Engineer: The target is an acyl-CoA thioesterase from Actinomadura: MNLSTYKGANVPDEPLHRVTFRLSYGDCDPAGIVYYANYQRWMERTHTEWWFLQGLRFDELPSRLGVAVVTRASSAEYERTITLFDQIECRLYASRLGRTSFTMRADFIREDATRASTASLTLVCVDPSTPEKPVPVPEPMRRLLMDGGAEPGRC

The starting design is a minibinder of 92 residues: MVKIYRAKPSTIFETIREALAQPDLEFTIVLSSDDPNETLSPEDEDIEELLYDAIVFAGLYGPQEHGKPLTKSEFFYDPDEGVYHLRLVFAN

Computed backbone of the complex, before any changes:
Amino acid sequence: MNLSTYKGANVPDEPLHRVTFRLSYGDCDPAGIVYYANYQRWMERTHTEWWFLQGLRFDELPSRLGVAVVTRASSAEYERTITLFDQIECRLYASRLGRTSFTMRADFIREDATRASTASLTLVCVDPSTPEKPVPVPEPMRRLLMDGGAEPGRC
Amino acid sequence: MVKIYRAKPSTIFETIREALAQPDLEFTIVLSSDDPNETLSPEDEDIEELLYDAIVFAGLYGPQEHGKPLTKSEFFYDPDEGVYHLRLVFAN
């Protein structure tokens, strides 16, 4: 319980957030096939929206919490293609919470319920004036990652 | 053993093209600053966008070069060296 709980234990099994995207011309190559980098870009849009809905603007983290957040790692696996005008749902999860970093994971689900891709994003909290220096994940962010935050539209 | 190529922002697409011409279906690009006296910053949004553009390039050009689709991409920042690693994996 103790040590394993601190190191990524007790993150929710349920998605933190769900966002649906409809592919348009800017998301696809000339043959109408998705640009693979879009999964990582959609991941970024989904997690920053989740934080925003929880009251945390990433551009205000330095002034409000004394930290900046930088991408340590970003990855995606491409399992099935999607094409122009397809709909894709990004289901965002917290997958690991460490001392100075956390990892989020996304499943990208097609309308037929099959998975097109998975993505992973590891973020590090750093000193805003010395971005090479990791600092602890602030308690408000840590709590949201552990609790899953408030559901939108629920009181 | 993963094949490693070294590149700079000004050369990364040429470096990827050279890597794709080789038989290896997995390789890593180590991206360092164009200025040999500087390191890349993890806050530099232009470098992160460049890495996304490199993934797009590899996904389009790789199949044209060797017929194999891109199946995984990954990048990370190495704070000790001040560089990015971009790992690209194609189907065998």
């Amino acid at each position: 319980m103790n040590l394993s709980t601190y190191k990524g234990a007790n993150v929710p099994d349920e998605p933190l957030h769900r966002v649906t995207f409809r592919l348009s011309y800017g998301d696809c190559d000339p043959a109408g096939i998705v640009y693979y980098a879009n999964y990582q870009r959609w991941m970024e849009r989904t997690h920053t929206e989740w934080w925003f809905l929880q009251g945390l603007r990433f551009d205000e983290l330095p002034s409000r919490l004394g930290v900046a957040v930088v991408t340590r790692a970003s990855s995606a696996e491409y399992e099935r293609t999607i094409t122009l005008f397809d709909q894709i749902e990004c289901r965002l999860y917290a997958s690991r919470l460490g001392r100075t970093s956390f990892t989020m994971r996304a499943d990208f689900i097609r309308e037929d319920a099959t998975r097109a891709s998975t993505a992973s994003l590891t973020l590090v909290c750093v000193d805003p004036s010395t971005p090479e220096k990791p600092v602890p994940v602030p308690e408000p962010m840590r709590r949201l990652l552990m609790d899953g935050g408030a559901e939108p539209g629920r009181c | 053993m993963v094949k490693i190529y070294r590149a700079k922002p000004s050369t990364i697409f040429e470096t990827i093209r050279e890597a794709l011409a080789q038989p290896d279906l997995e390789f890593t690009i180590v991206l360092s600053s164009d200025d040999p006296n500087e390191t890349l910053s993890p806050e530099d949004e232009d470098i992160e966008e460049l890495l996304y553009d490199a993934i797009v390039f590899a996904g389009l050009y790789g199949p044209q070069e060797h017929g194999k689709p891109l199946t995984k991409s990954e990048f990370f920042y190495d704070p000790d060296e001040g560089v990015y690693h971009l790992r690209l994996v194609f189907a065998n």

Where do they meet?

Analyst: The binder's third strand pairs, backbone to backbone, with the target strand from R72 to Y78. Just before that pairing, binder loop residue L70 rests against target Y36 and Y78. The binder's second helix covers target Y35, A37, Q40 and R41, with binder E49 and D53 forming salt bridges to that arginine. All structures and outcomes here are computed predictions, plausible but not verified by measurement.

Engineer: Does L70R give the target a stronger partner than the starting design?

Analyst: No, a far weaker one is predicted. The leucine lies against the rings of target Y36 and Y78, whereas the arginine variant cannot be placed reliably on the target. A charged side chain probably suits this aromatic patch poorly.

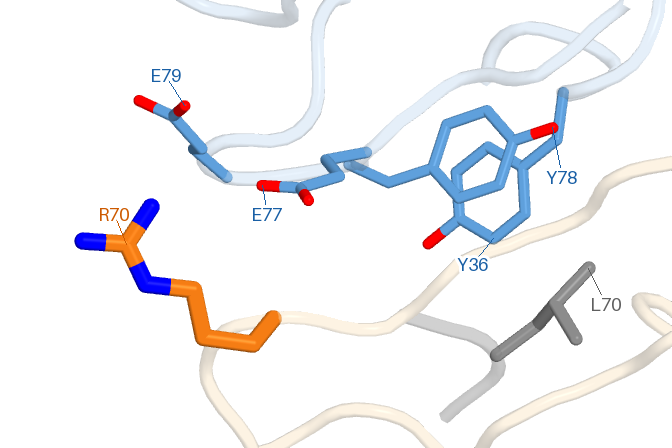
L70R is laid onto the earlier design's pose, with the old side chain in gray, the new one in orange, and target Y36, E77, Y78 and E79 in blue. These views use one predicted model apiece and draw its polar contacts as dashes; the text counts only contacts that most of the models share.

Engineer: Does S73D cost us anything in binding?

Analyst: Yes, a great deal of predicted binding is lost. Binder S73, in the third strand, pairs with the backbone of target A76 and both touches and hydrogen-bonds to target Y78. With aspartate, no dependable arrangement of the complex emerges. Partly burying a charge beside the paired strands may be the cost.

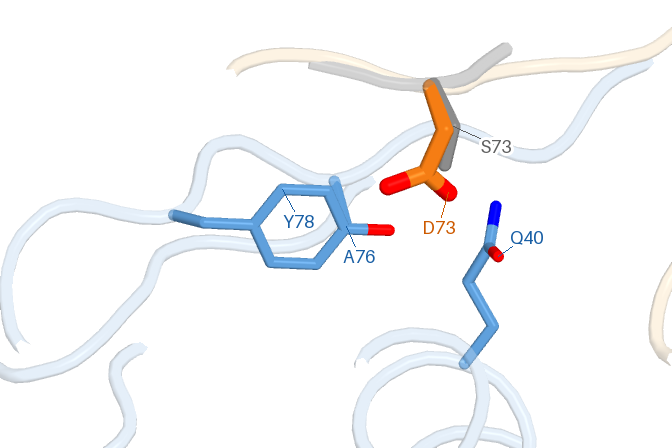
S73D is overlaid on the earlier design's pose, beside target Q40, A76 and Y78.

Engineer: Relative to the start, is F76W a tighter or a looser binder?

Analyst: Neither; modelled affinity is about the same. At this strand position, tryptophan leans on target A73 just as phenylalanine does. The larger ring finds no new partner, and the mutation is not kept.

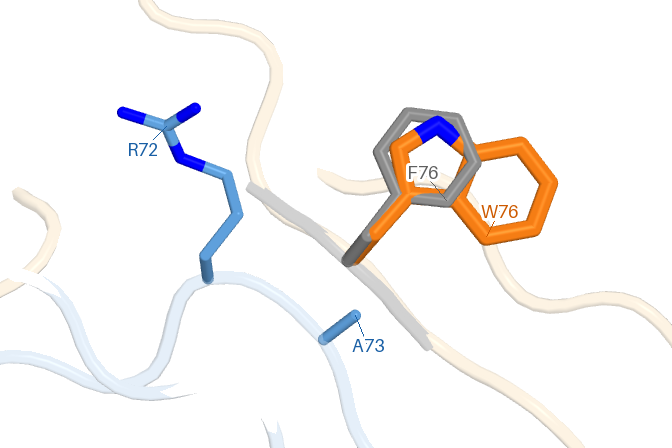
F76W is shown with target R72 and A73.

Engineer: Could you check whether S73E makes a stronger partner?

Analyst: It makes a much weaker one in the prediction. Glutamate retains the backbone bond to target A76 and the hydrogen bond to target Y78, and lies against both residues. Those contacts don't explain the loss, but together with S73D the result suggests that negative charge is unwelcome here.

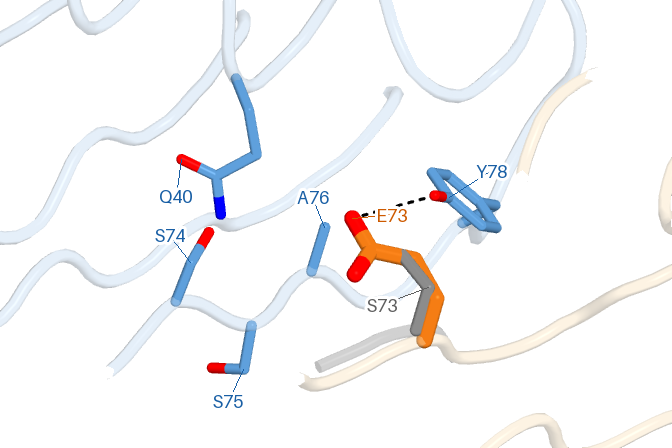
S73E is shown with target Q40, S74, S75, A76 and Y78.

Engineer: Is there a binding cost to F75Y?

Analyst: No cost; computed binding holds. Tyrosine preserves this strand residue's packing and backbone bond with target S74 and also reaches target T71, while binder Y52 loses contact with target Q40. The changes may offset each other, and we keep phenylalanine.

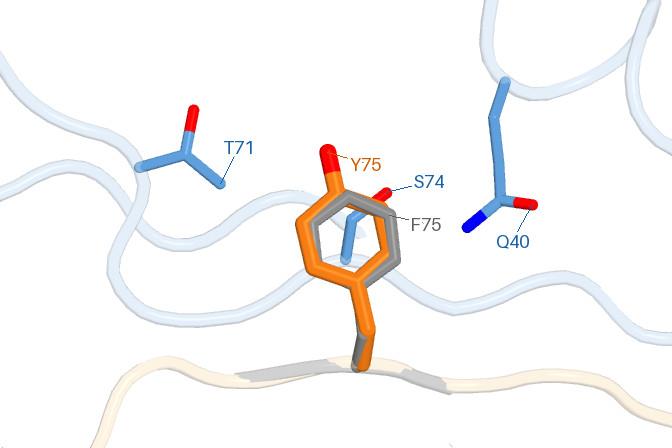
F75Y is shown with target Q40, T71 and S74.

Engineer: Is L70K tighter or looser than the start?

Analyst: Far looser, by prediction. As with arginine, the model cannot settle on where the binder sits. Lysine has a long hydrocarbon stem, but with its charged tip it seems a poor substitute for leucine against target Y36 and Y78.

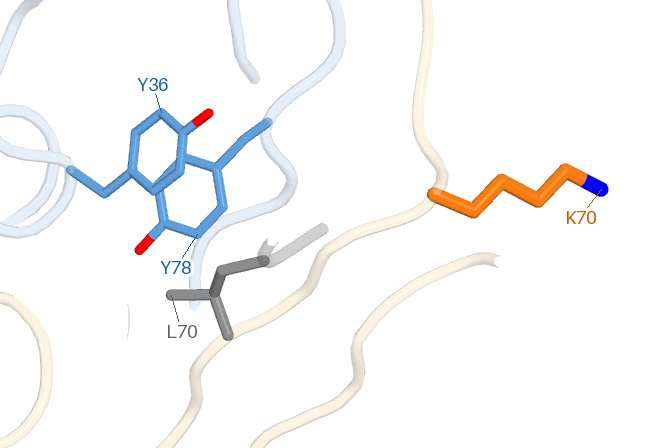
L70K is overlaid on the earlier design's pose, beside target Y36 and Y78.

Engineer: Does S73N give the target a stronger partner?

Analyst: No, an equivalent one is expected. Asparagine keeps the backbone bond to target A76 and hydrogen-bonds to target Q40 and Y78. It is about the size of aspartate but neutral, which points to charge as the trouble with both acids. The start remains the best design so far.

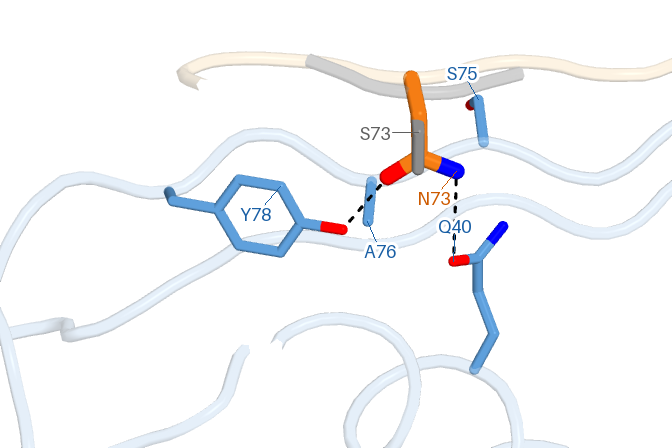
S73N is shown with target Q40, S75, A76 and Y78.

Engineer: Do we give up any binding with F76I?

Analyst: No, it gains predicted binding and becomes the best design so far. Isoleucine touches target A73 as phenylalanine does, and binder loop residue E43 picks up a contact with target V70. Side chains branched near the backbone favor strands, so isoleucine may steady the pairing edge.

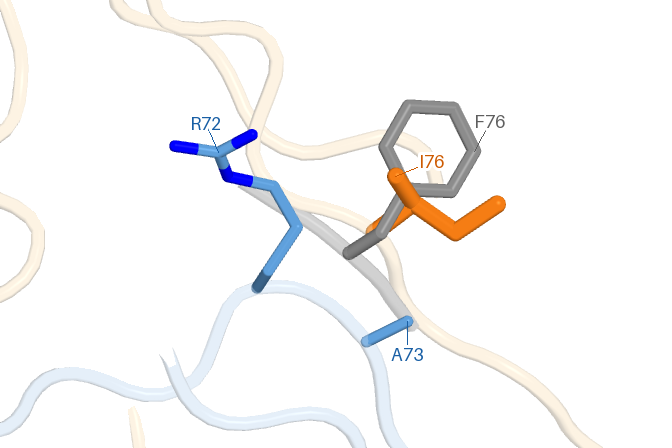
F76I is shown with target R72 and A73.

Engineer: Relative to that design, is E48R/L60Q tighter or looser?

Analyst: Tighter in the model, so both mutations are carried forward. Both lie in the binder's second helix. E48 hydrogen-bonds to target T71, which the arginine only grazes, and glutamine takes over leucine's contact with target Y35. The contacts don't account for the gain, and neither mutation can be credited alone.

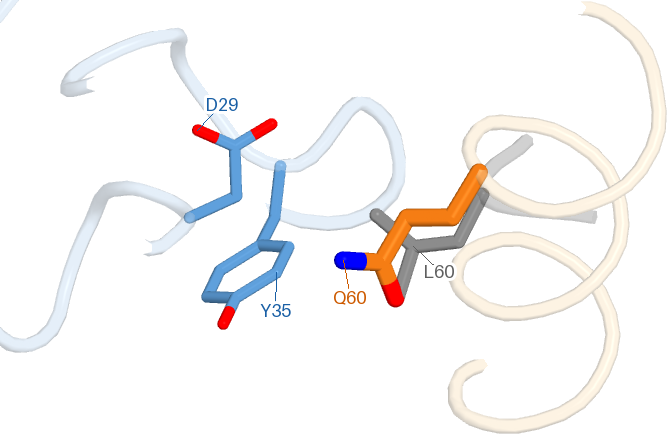
L60Q is shown with target D29 and Y35.

Engineer: Would F75M/I76M be a stronger partner than the best design so far?

Analyst: No, a comparable one is predicted, and the pair is set aside. Binder M75 keeps the backbone bond to target S74 but loses the ring's packing, and binder M76 still touches target A73. Binder E43 also leaves target P131. Backbone pairing may matter more here than an aromatic ring.

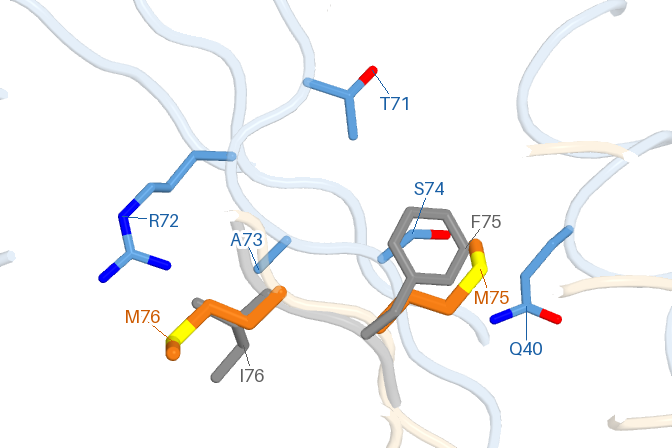
F75M/I76M is shown with target Q40, T71, R72, A73 and S74.

Engineer: Does D53N cost us any binding?

Analyst: No cost; modelled binding holds, though we stay with aspartate. This helix residue's salt bridge to target R41 fades to a glancing contact, and binder E43 loses target P131. The bridge appears dispensable in this design.

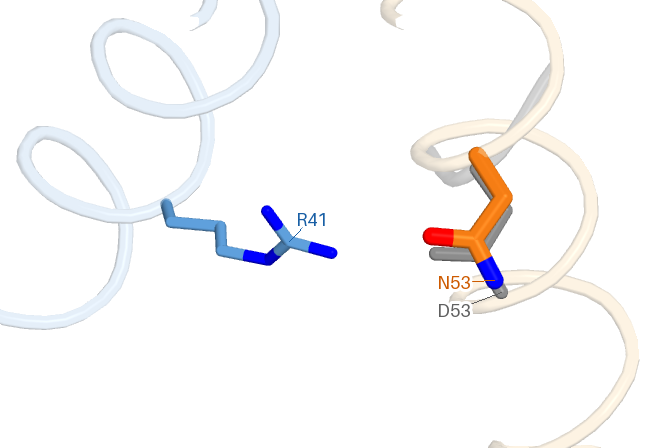
D53N is shown with target R41.

Engineer: Does Y52R bind more tightly or more loosely than the best design so far?

Analyst: More loosely, according to the prediction. From the binder's helix, tyrosine spreads across target A37, Q40 and R41. Arginine retains only the contact with target R41 and brings two positive charges close, while binder E43 loses target V70. Repulsion and reduced packing probably both contribute.

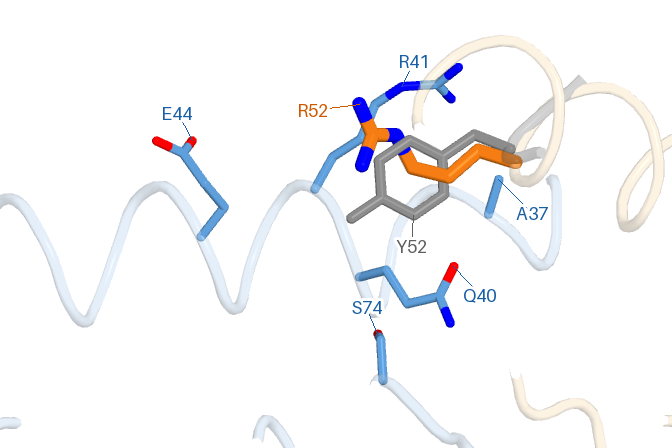
Y52R is shown with target A37, Q40, R41, E44 and S74.

Engineer: Could you check whether E74Y gives the target a stronger partner?

Analyst: The prediction is a weaker one. Both side chains at this strand position rest on target S75, and binder I76 even gains a contact with target R72. The contacts leave the decline unexplained, and glutamate stays.

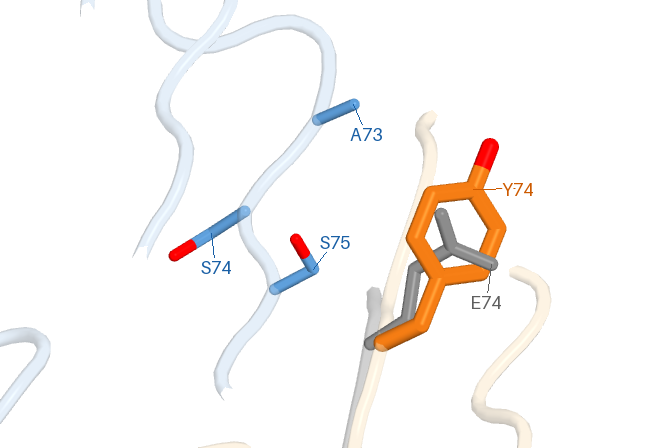
E74Y is shown with target A73, S74 and S75.

Engineer: Does V56L cost anything in binding?

Analyst: Yes, predicted binding is lost. Leucine sits against target Y35 as valine does, with no new partner. Its longer shape may fit less well between the binder's helix and the target, although the contacts don't establish that.

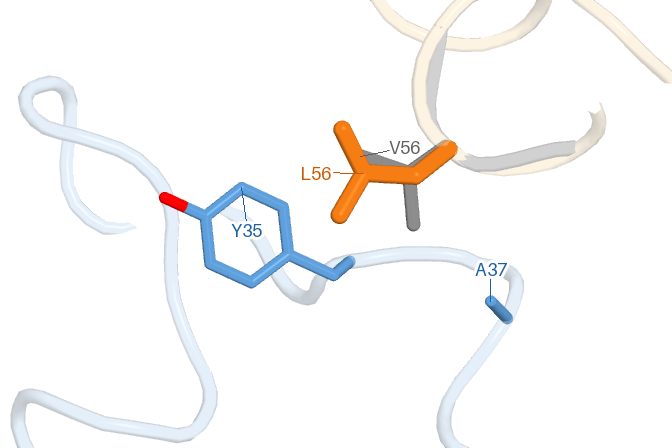
V56L is shown with target Y35 and A37.

Engineer: Is V56D a tighter or a looser binder?

Analyst: Tighter as modelled, and it becomes the best design so far. Aspartate keeps the contact with target Y35, adds one with target A37, hydrogen-bonds to the backbone of target Y36 and A37, and forms a salt bridge with target R41. Backbone NH groups at the start of a helix often lack partners, so the carboxylate probably caps this target helix. That apparently outweighs two losses: binder E49's bridge to target R41 and binder I76's contact with target A73.

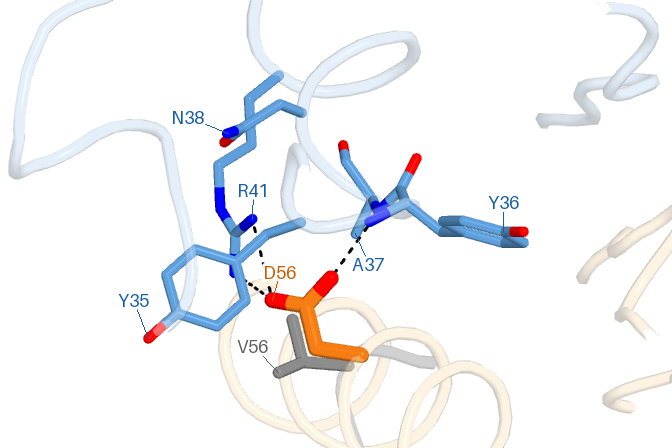
V56D is shown with target Y35, Y36, A37, N38 and R41.

Engineer: Does adding T71V to the binder make it a stronger partner?

Analyst: No, an equivalent one is computed, so threonine stays. Either residue makes the same backbone bond from the binder's strand to target Y78, suggesting that threonine's hydroxyl contributes little.

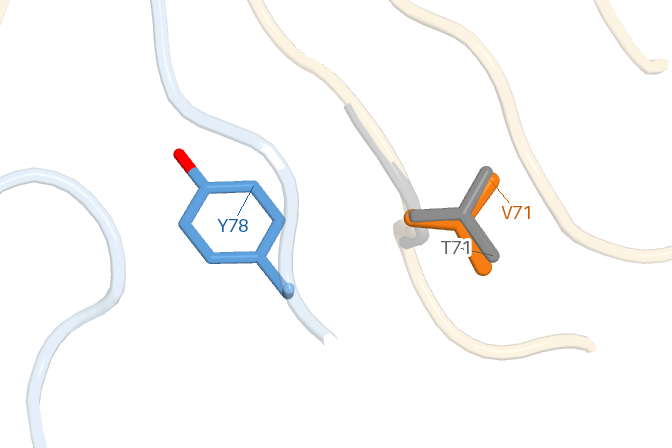
T71V is shown with target Y78.

Engineer: On the best design so far, does L70R cost us any binding?

Analyst: Yes, the predicted loss is large. This time arginine does lie against target Y36 and Y78, but binder K72 loses its salt bridge to target E77, and binder S73 loses the hydrogen bond it now makes to target Q40. The charge seems to suit the patch poorly and may unsettle the neighboring strand.

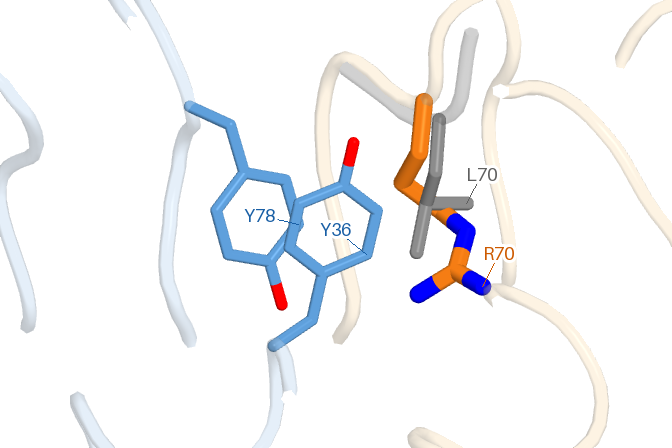
L70R is shown with target Y36 and Y78.

Engineer: Is E49D tighter or looser than the best design so far?

Analyst: Neither; expected affinity is about level, and the mutation is not kept. By now this helix glutamate only brushes target R41, and the shorter aspartate makes no consistent contact. There is probably little left to lose there.

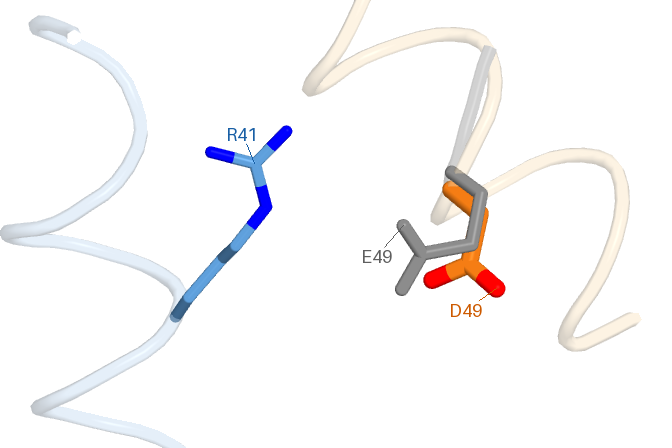
E49D is shown with target R41.

Engineer: Which design comes out best overall?

Analyst: The one carrying E48R/V56D/L60Q/F76I. It is predicted to bind far better than the start, and its interface is modelled with confidence. Its sequence is: MVKIYRAKPSTIFETIREALAQPDLEFTIVLSSDDPNETLSPEDEDIRELLYDAIDFAGQYGPQEHGKPLTKSEFIYDPDEGVYHLRLVFAN

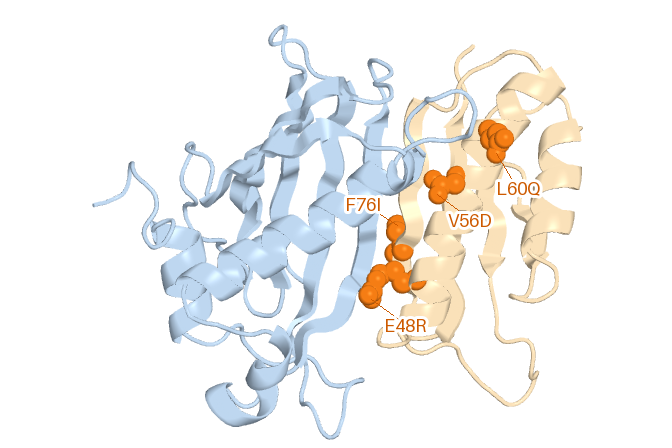
The whole final complex is shown with the target in pale blue, the binder in pale orange, and the side chains that differ from the start as orange spheres.

Engineer: What does this target want from a binder?

Analyst: The predictions favor a paired strand with a helix packed alongside. Binder T71, S73, F75 and Y77 make backbone bonds to target Y78, A76, S74 and R72, respectively, and binder K72 bridges to target E77. Binder positions 71 and 75 tolerate the replacements tried. Position 73 favors a small, neutral polar residue, serine or asparagine, and position 76 does better with isoleucine than with a large ring. Just ahead of the strand, binder position 70 favors hydrophobic leucine against target Y36 and Y78.

On the binder's helix, the predictions favor tyrosine at 52, covering target A37, Q40 and R41, and aspartate at 56, reaching both the target's backbone and its R41. Binder R48 and Q60 help as a pair, although neither makes a steady contact in the final complex. The binder changes to avoid most are positive charge at 70 and negative charge at 73, followed by arginine at 52, leucine at 56 and tyrosine at 74.